# Shaping a minibinder for a HEPN domain protein

Target, a HEPN domain-containing protein from Pseudomonadota (possibly one domain of it): MSKGRKIAACLELAEGCAHDARLLIGAASRNAAYLASQAAEHIITAVATSEDIHIERKDAHQLDTIIRRLPPEHPDHAMLTSISFLEAYSTSYRYGTPTGRVPISPPMDRVAAALERIDTLITELRRHFAIEEGGGTARNVAPRR

Starting binder, 74 residues long: SLSSDELSRLILEAARREARRLAGKSNWIVMAVVARILEKQGISEREVRRAWLDMSEEQQERFREVRAEIRAAA

Folding the sequences together gives this model.
């Protein structure tokens, strides 16, 4: 599969997760943080793919670790770092604690701010790689012009 | 008009020619530099970026080899 198709698929998945996370913010659902974490995971996978960095499936949730493997001059490094806190909401967050409690959710305004950065990253990455919105699924869509 | 194989070859040649300048740089920066060079030859930036993204598995492997040569030369 081409690098472009891999990256486009990651960005499409990130966009879907971000869209659903916003709906859940409106519903005051703790699952907004989980979906935001998945959007961040997909973005970081797209960036790693573009830099020829291989990520094993078991390590894909370790956002900060992956970001540190990027070349330090990567233009998105600071913005990716700003959303890496979302890794806390991808694994143990989904389960009850050993003492039978629900893990604490982040503030919704923090999730909303992260989603704005995620949207910016998706837009910038699509523009930089000349990837059309909704790629991979829009084979028959007539061009607007 | 240029085929995707011809574009791929031009991308690899430009990256190799600029090896010292590109040493240690991210692929994002490498492609920005290559696109600027090839634009001077009449090839649009969009064409260059699209050709890089659409590289076959073999072409991608060749690009990674060139990038490794650039890193080793630094």
């Amino acid at each position: 599969m081409s690098k472009g198709r891999k990256i486009a698929a990651c960005l499409e998945l990130a966009e879907g997760c971000a869209h659903d996370a916003r709906l859940l913010i409106g519903a005051a659902s703790r699952n907004a943080a989980y979906l935001a974490s998945q959007a961040a995971e997909h973005i970081i996978t797209a960036v790693a793919t573009s830099e020829d960095i291989h990520i094993e499936r078991k390590d894909a949730h370790q956002l900060d670790t992956i970001i540190r493997r990027l070349p330090p001059e990567h233009p998105d490094h600071a913005m990716l770092t700003s959303i890496s806190f979302l890794e806390a909401y991808s694994t143990s967050y989904r389960y009850g604690t050993p003492t039978g409690r629900v893990p604490i959710s982040p503030p919704m305004d923090r999730v909303a701010a992260a989603l704005e950065r995620i949207d910016t990253l998706i837009t910038e990455l699509r523009r930089h790689f000349a990837i059309e919105e909704g790629g991979g699924t829009a084979r028959n869509v007539a061009p607007r012009r | 008009s240029l085929s995707s194989d011809e574009l791929s070859r031009l991308i690899l040649e430009a990256a190799r020619r600029e090896a010292r300048r590109l040493a240690g740089k991210s692929n994002w920066i490498v492609m920005a530099v290559v696109a600027r060079i090839l634009e001077k030859q009449g090839i649009s930036e969009r064409e260059v970026r699209r050709a890089w993204l659409d590289m076959s598995e073999e072409q991608q492997e060749r690009f990674r080899e060139v990038r490794a040569e650039i890193r080793a030369a630094a």

The site drew on three stretches of the target's surface. One was an acidic edge, with E51, D52, E73 and D76 lying near P71, H74 and P75. Another ran from E124 to E132 and mixed charged residues with the rings of H128 and F129. The third was the N-terminus, including K3, G4 and I7. The binder met these with helices 2, 3 and 4 and the loop before helix 2.

All structures and binding effects described here, however reasonable they look, were computed and not measured. Each design was made from the best sequence up to that point, called the parent sequence, and compared with it.

## Helix 2 and the acidic edge

The first design, I29K, changed an isoleucine in binder helix 2 that rested against target E73. Computed binding stayed about the same, and the change was not kept. The lysine found no lasting partner, so placing a positive charge near an acid had not been enough to make a salt bridge.

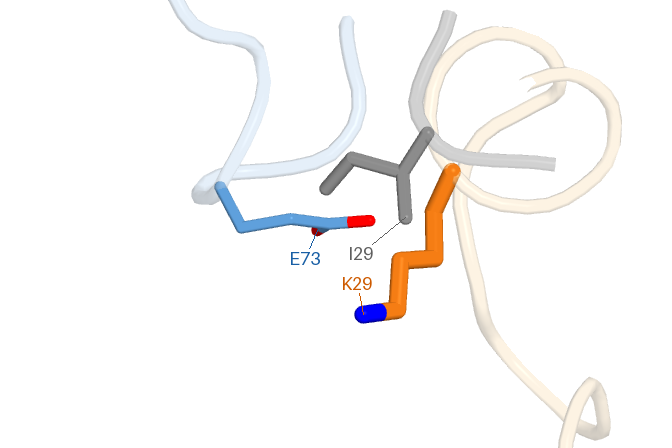
I29K beside target E73, with the old side chain in gray, the new one in orange and target residues in blue. Dashes in these pictures mark polar contacts in a single prediction; only those that persist from model to model count as bonds in the text.

N27L replaced an asparagine that hydrogen-bonded to target D52 and the backbone of S50. It also lay against target E51, which it bonded through its own backbone. Predicted binding was weaker, and N27 stayed. The model could not place this binder reliably, probably because a leucine side chain cannot make hydrogen bonds.

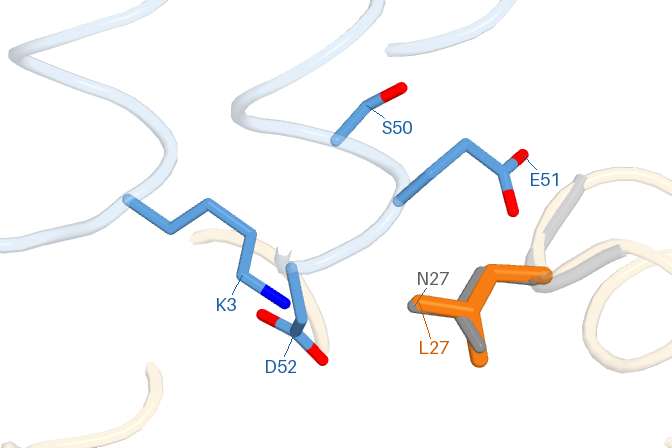
N27L with target K3, S50, E51 and D52.

W28G removed a tryptophan whose ring lay on target P75 and H128 and whose backbone bonded to E51. The design was less likely to bind, by the model, and was dropped. No dependable complex emerged. Glycine presumably left that surface uncovered and may also have loosened the helix.

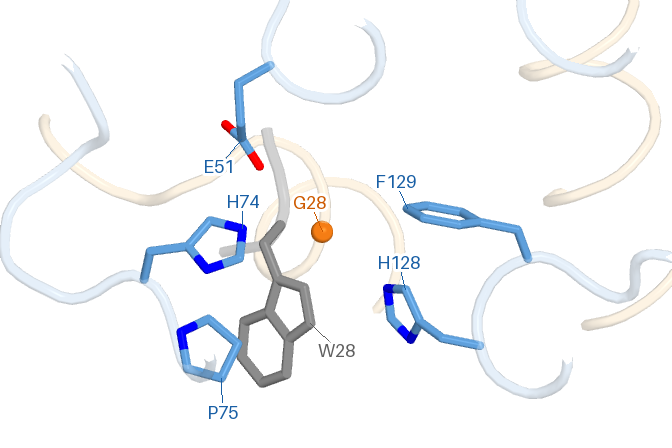
W28G with target E51, H74, P75, H128 and F129.

In the binder's preceding loop, G24H changed a glycine that only grazed target E73. Predicted binding was essentially unchanged, so the parent sequence stood. Histidine also just brushed E73, suggesting a position too peripheral to add much. Elsewhere, binder W52 lost its contact with target S50.

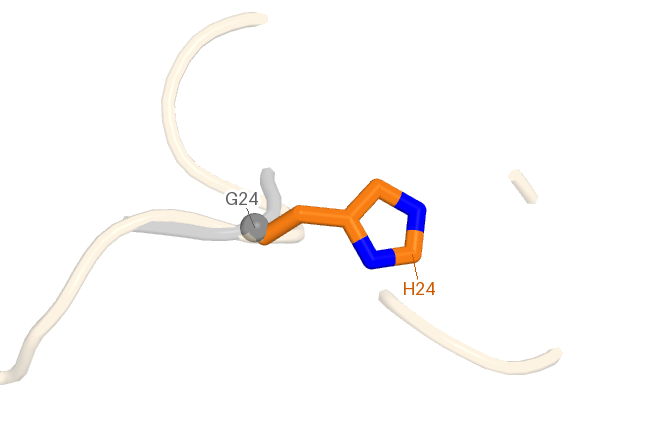
G24H, with no target residue near enough to be drawn.

## Around target D52

F63H altered a phenylalanine in binder helix 4 that had only marginal contact with target D52. Computed binding went down, and F63 was retained. The binder's placement became uncertain. So faint a contact does not explain this, though the phenylalanine may have supported the binder's own fold.

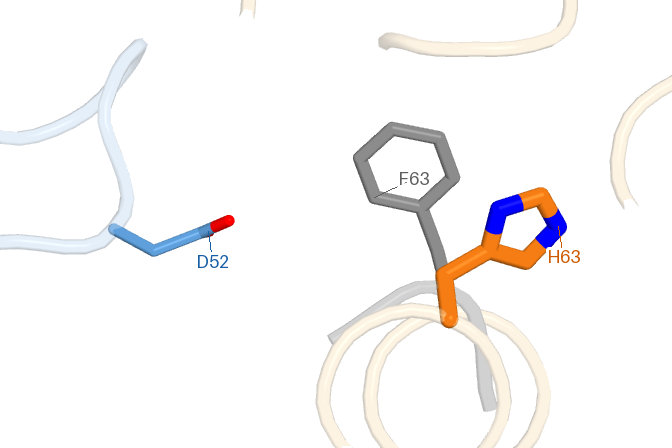
F63H near target D52.

G24Y/N27E changed both the loop glycine near target E73 and the asparagine bonded to target S50, E51 and D52. The pair was inferior by the score and was discarded. It gave no trustworthy arrangement to inspect. Glutamate could have been repelled by E51 and D52, but the tyrosine's effect was not separated out.

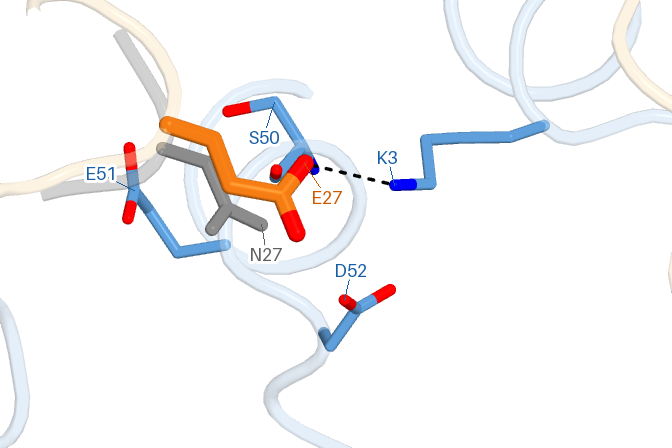
N27E with target K3, S50, E51 and D52.

## Helices 2 and 3 against H128 and F129

W28K/L53I changed the tryptophan on target P75 and H128, together with a helix 3 leucine that touched target G4 and F129 and shared a backbone hydrogen bond with G4. Predicted binding was much stronger, and this design became the parent sequence.

Binder K28 kept the tryptophan's contacts and added a salt bridge to target D76, while binder I53 kept the leucine's and also reached target I7. Binder S26, I29 and R50 gained contacts with target H74, P75 and A130, respectively. Lysine plausibly suited its place because its carbon chain could lie along the rings while its tip reached an acid. Isoleucine's branching may have fitted its nonpolar patch more closely. Neither change was tested alone, so the credit belongs to the pair.

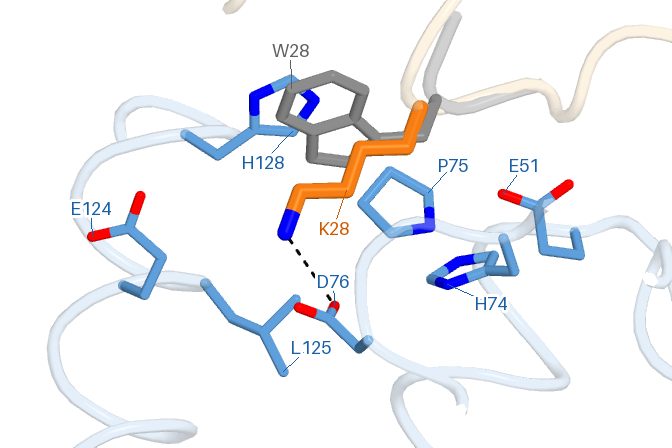
W28K among target E51, H74, P75, D76, E124, L125 and H128.

A32E replaced a helix 2 alanine that scarcely reached target H128. Computed binding went up, and the change was carried forward. The glutamate formed a salt bridge with target R127 and both touched and hydrogen-bonded to H128, while binder K28 gained contact with target H74. These gains apparently outweighed two like-charge approaches, binder E32 to target E124 and binder K28 to target R127.

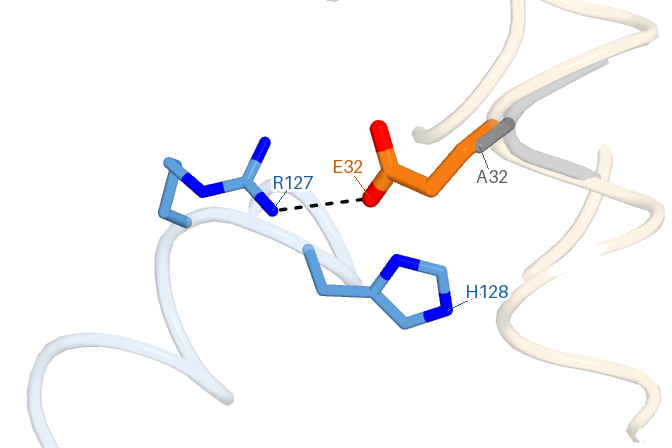
A32E facing target R127 and H128.

N27Q/K28L lengthened the amide bonded to target S50 and D52. It also replaced the lysine that now lay on target H74, P75 and H128 and paired with D76 and E124. This design was far less likely to bind, by the model, and was set aside. No clear binding mode remained. Leucine could not form the salt bridges, and glutamine may have been too long for the asparagine's bonds, so either or both could have been responsible.

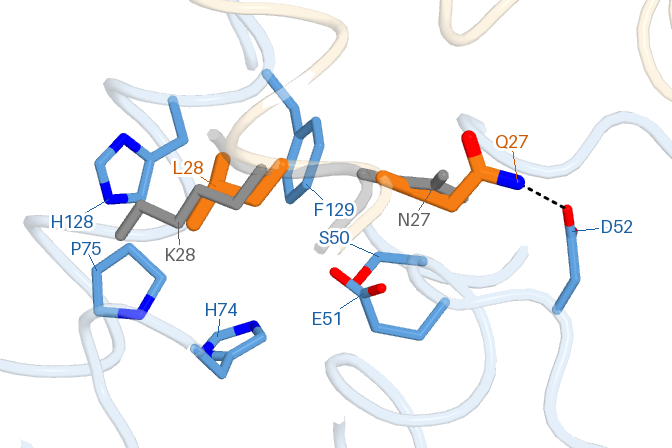
N27Q/K28L with target S50, E51, D52, H74, P75, H128 and F129.

M31K changed a helix 2 methionine that lightly touched target H128. It was predicted to diminish binding sharply, and M31 stayed. The model found no convincing complex. The light contact does not account for so large a loss, but methionine may have filled a sheltered space where a charge was costly.

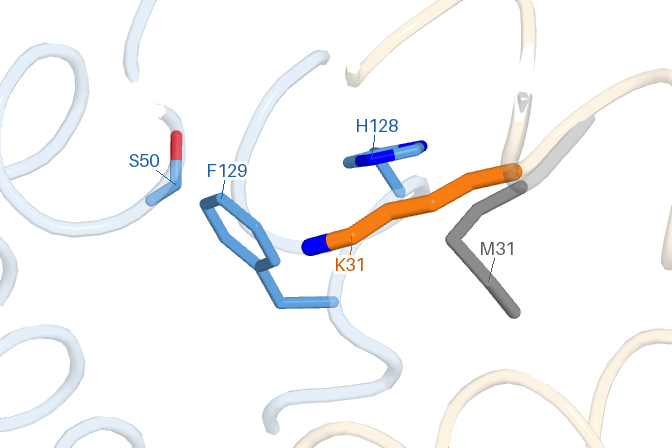
M31K laid onto the parent's pose, with target S50, H128 and F129.

E32D/R64M shortened the glutamate engaging target R127 and H128 and replaced a helix 4 arginine that paired with target D52 close to K3. Computed binding held roughly level, and neither change was kept. Binder D32 only skimmed H128, and M64 leaned on D52 without a salt bridge. Meanwhile, binder R49 gained a hydrogen bond to H128, and K28 settled against target D76. These contacts, with less like-charge crowding, may have offset the lost salt bridges.

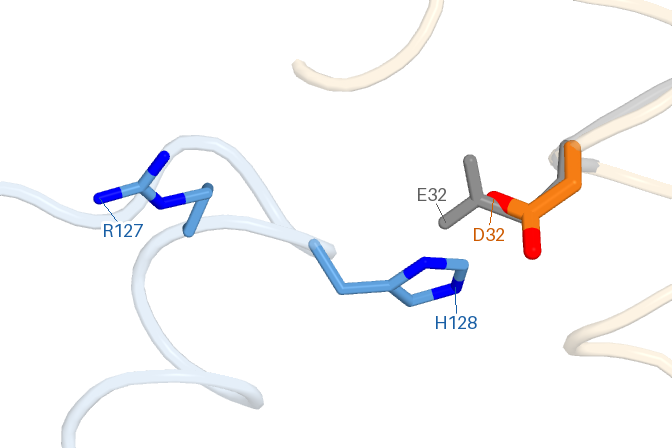
E32D with target R127 and H128.

M31E/I53K changed the methionine at the fringe of target H128 and the isoleucine against target G4, I7 and F129. Predicted binding was much weaker, and the parent sequence remained. The binder could not be docked with confidence. Both changes put charges in place of nonpolar side chains, a likely cost consistent with M31K, although their separate shares are unknown.

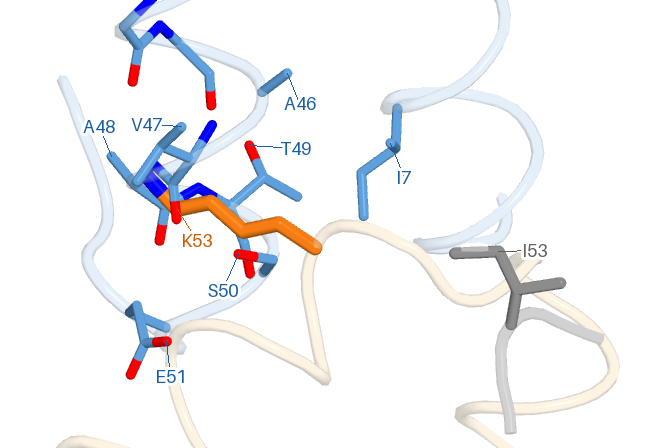
I53K laid onto the parent's pose, with target I7 and I44 through E51.

## Around target S50

N27L was tried again, now in the parent carrying K28, E32 and I53, where the asparagine still bonded to target S50, E51 and D52. Computed binding fell steeply, and N27 was again retained. This time the complex could be inspected. Leucine kept the backbone bond to E51 and touched E51 and D52, but the hydrogen bonds to S50 and D52 were gone. Binder M31 gained contact with target H128, while K28 and R50 lost theirs with target H74 and A130. Filling the space apparently could not substitute for the polar bonds.

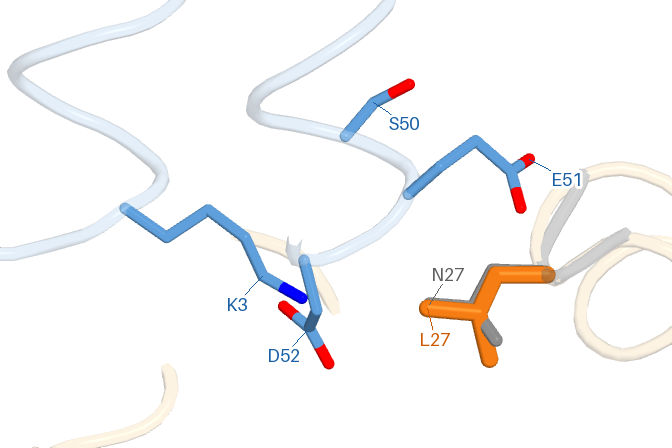
N27L in the newer parent, with target K3, S50, E51 and D52.

W52N replaced a helix 3 tryptophan lying against target S50 and F129. The design was far inferior by the score and was not kept. It had no well-defined position on the target. A small polar amide probably could not replace the broad ring surface against F129.

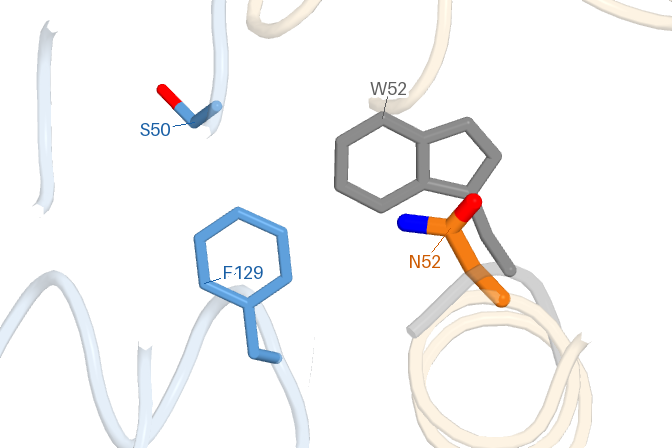
W52N beside target S50 and F129.

## Helix 2 between R127 and E73

E32G removed the side chain that paired with target R127 and bonded to H128. Predicted binding was weaker, so E32 stayed. Glycine made no persistent contact, and binder R46 lost its salt bridge to target E132, although R49 gained a hydrogen bond to H128. Lost contacts probably mattered, but since aspartate had been tolerated alongside R64M, glycine's tendency to destabilize helices may also have contributed.

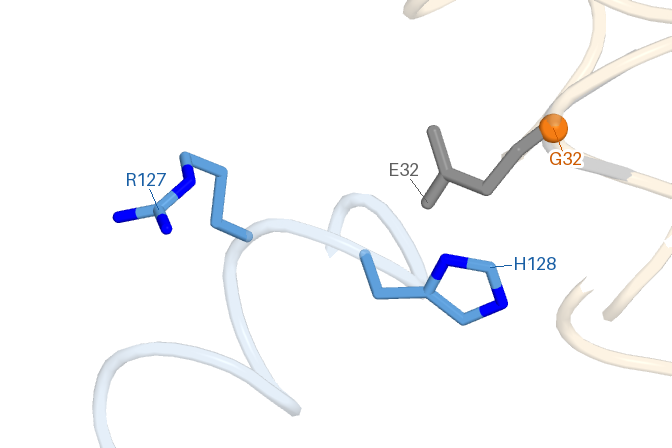
E32G with target R127 and H128.

I29T changed the isoleucine that, in this parent, rested on target P75. It was predicted to boost binding and was kept. Threonine hydrogen-bonded to target E73, and binder S26 gained backbone and side-chain bonds to the same residue. Binder K25 exchanged its salt bridge with E73 for a packing contact. A short hydroxyl side chain seemingly met E73 in a way that the long, flexible lysine had not in the starting sequence.

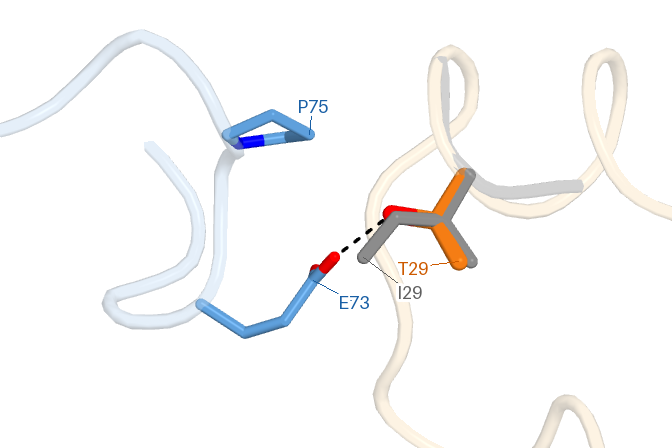
I29T with target E73 and P75.

## The whole interface

The best design overall carried W28K/I29T/A32E/L53I, and its predicted binding was far stronger than that of the starting binder.

Final sequence: SLSSDELSRLILEAARREARRLAGKSNKTVMEVVARILEKQGISEREVRRAWIDMSEEQQERFREVRAEIRAAA

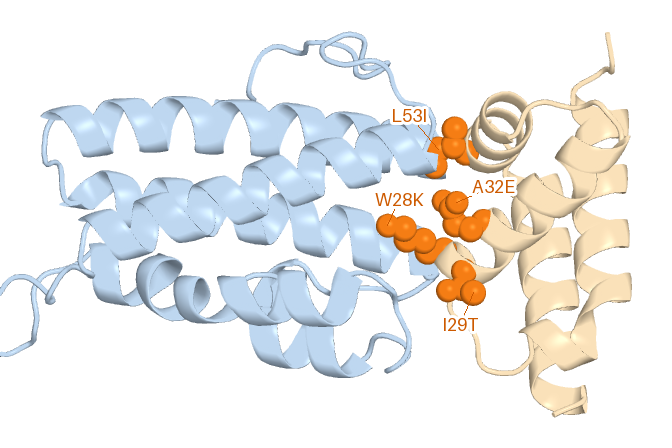
The final complex, with the target in pale blue, the binder in pale orange and the side chains that differ from the start as orange spheres.

Along the target's acidic edge, the predictions favored closely fitted polar side chains. Binder position 27 did best as asparagine, bonding to target S50 and D52. Position 29 favored threonine, which joined binder S26 in bonding to target E73. Lysine at 28, introduced together with isoleucine at 53, covered target P75 and H128 while reaching D76 and E124.

Around target F129, the predictions favored nonpolar bulk, with tryptophan at binder position 52, isoleucine at 53 and methionine retained at 31. Glutamate at 32 suited target R127 and H128. Binder arginines 46, 49 and 50 also engaged the target from R127 to E132, though they were never varied.

The predictions argued against leucine at 27, glycine at 28 or 32, a charge at 31, a small polar residue at 52 and histidine at 63. Glutamate or glutamine at 27, leucine at 28 and lysine at 53 were disfavored only within paired changes. Binder M31 and F63 hardly touched the target, yet the model favored keeping both nonpolar.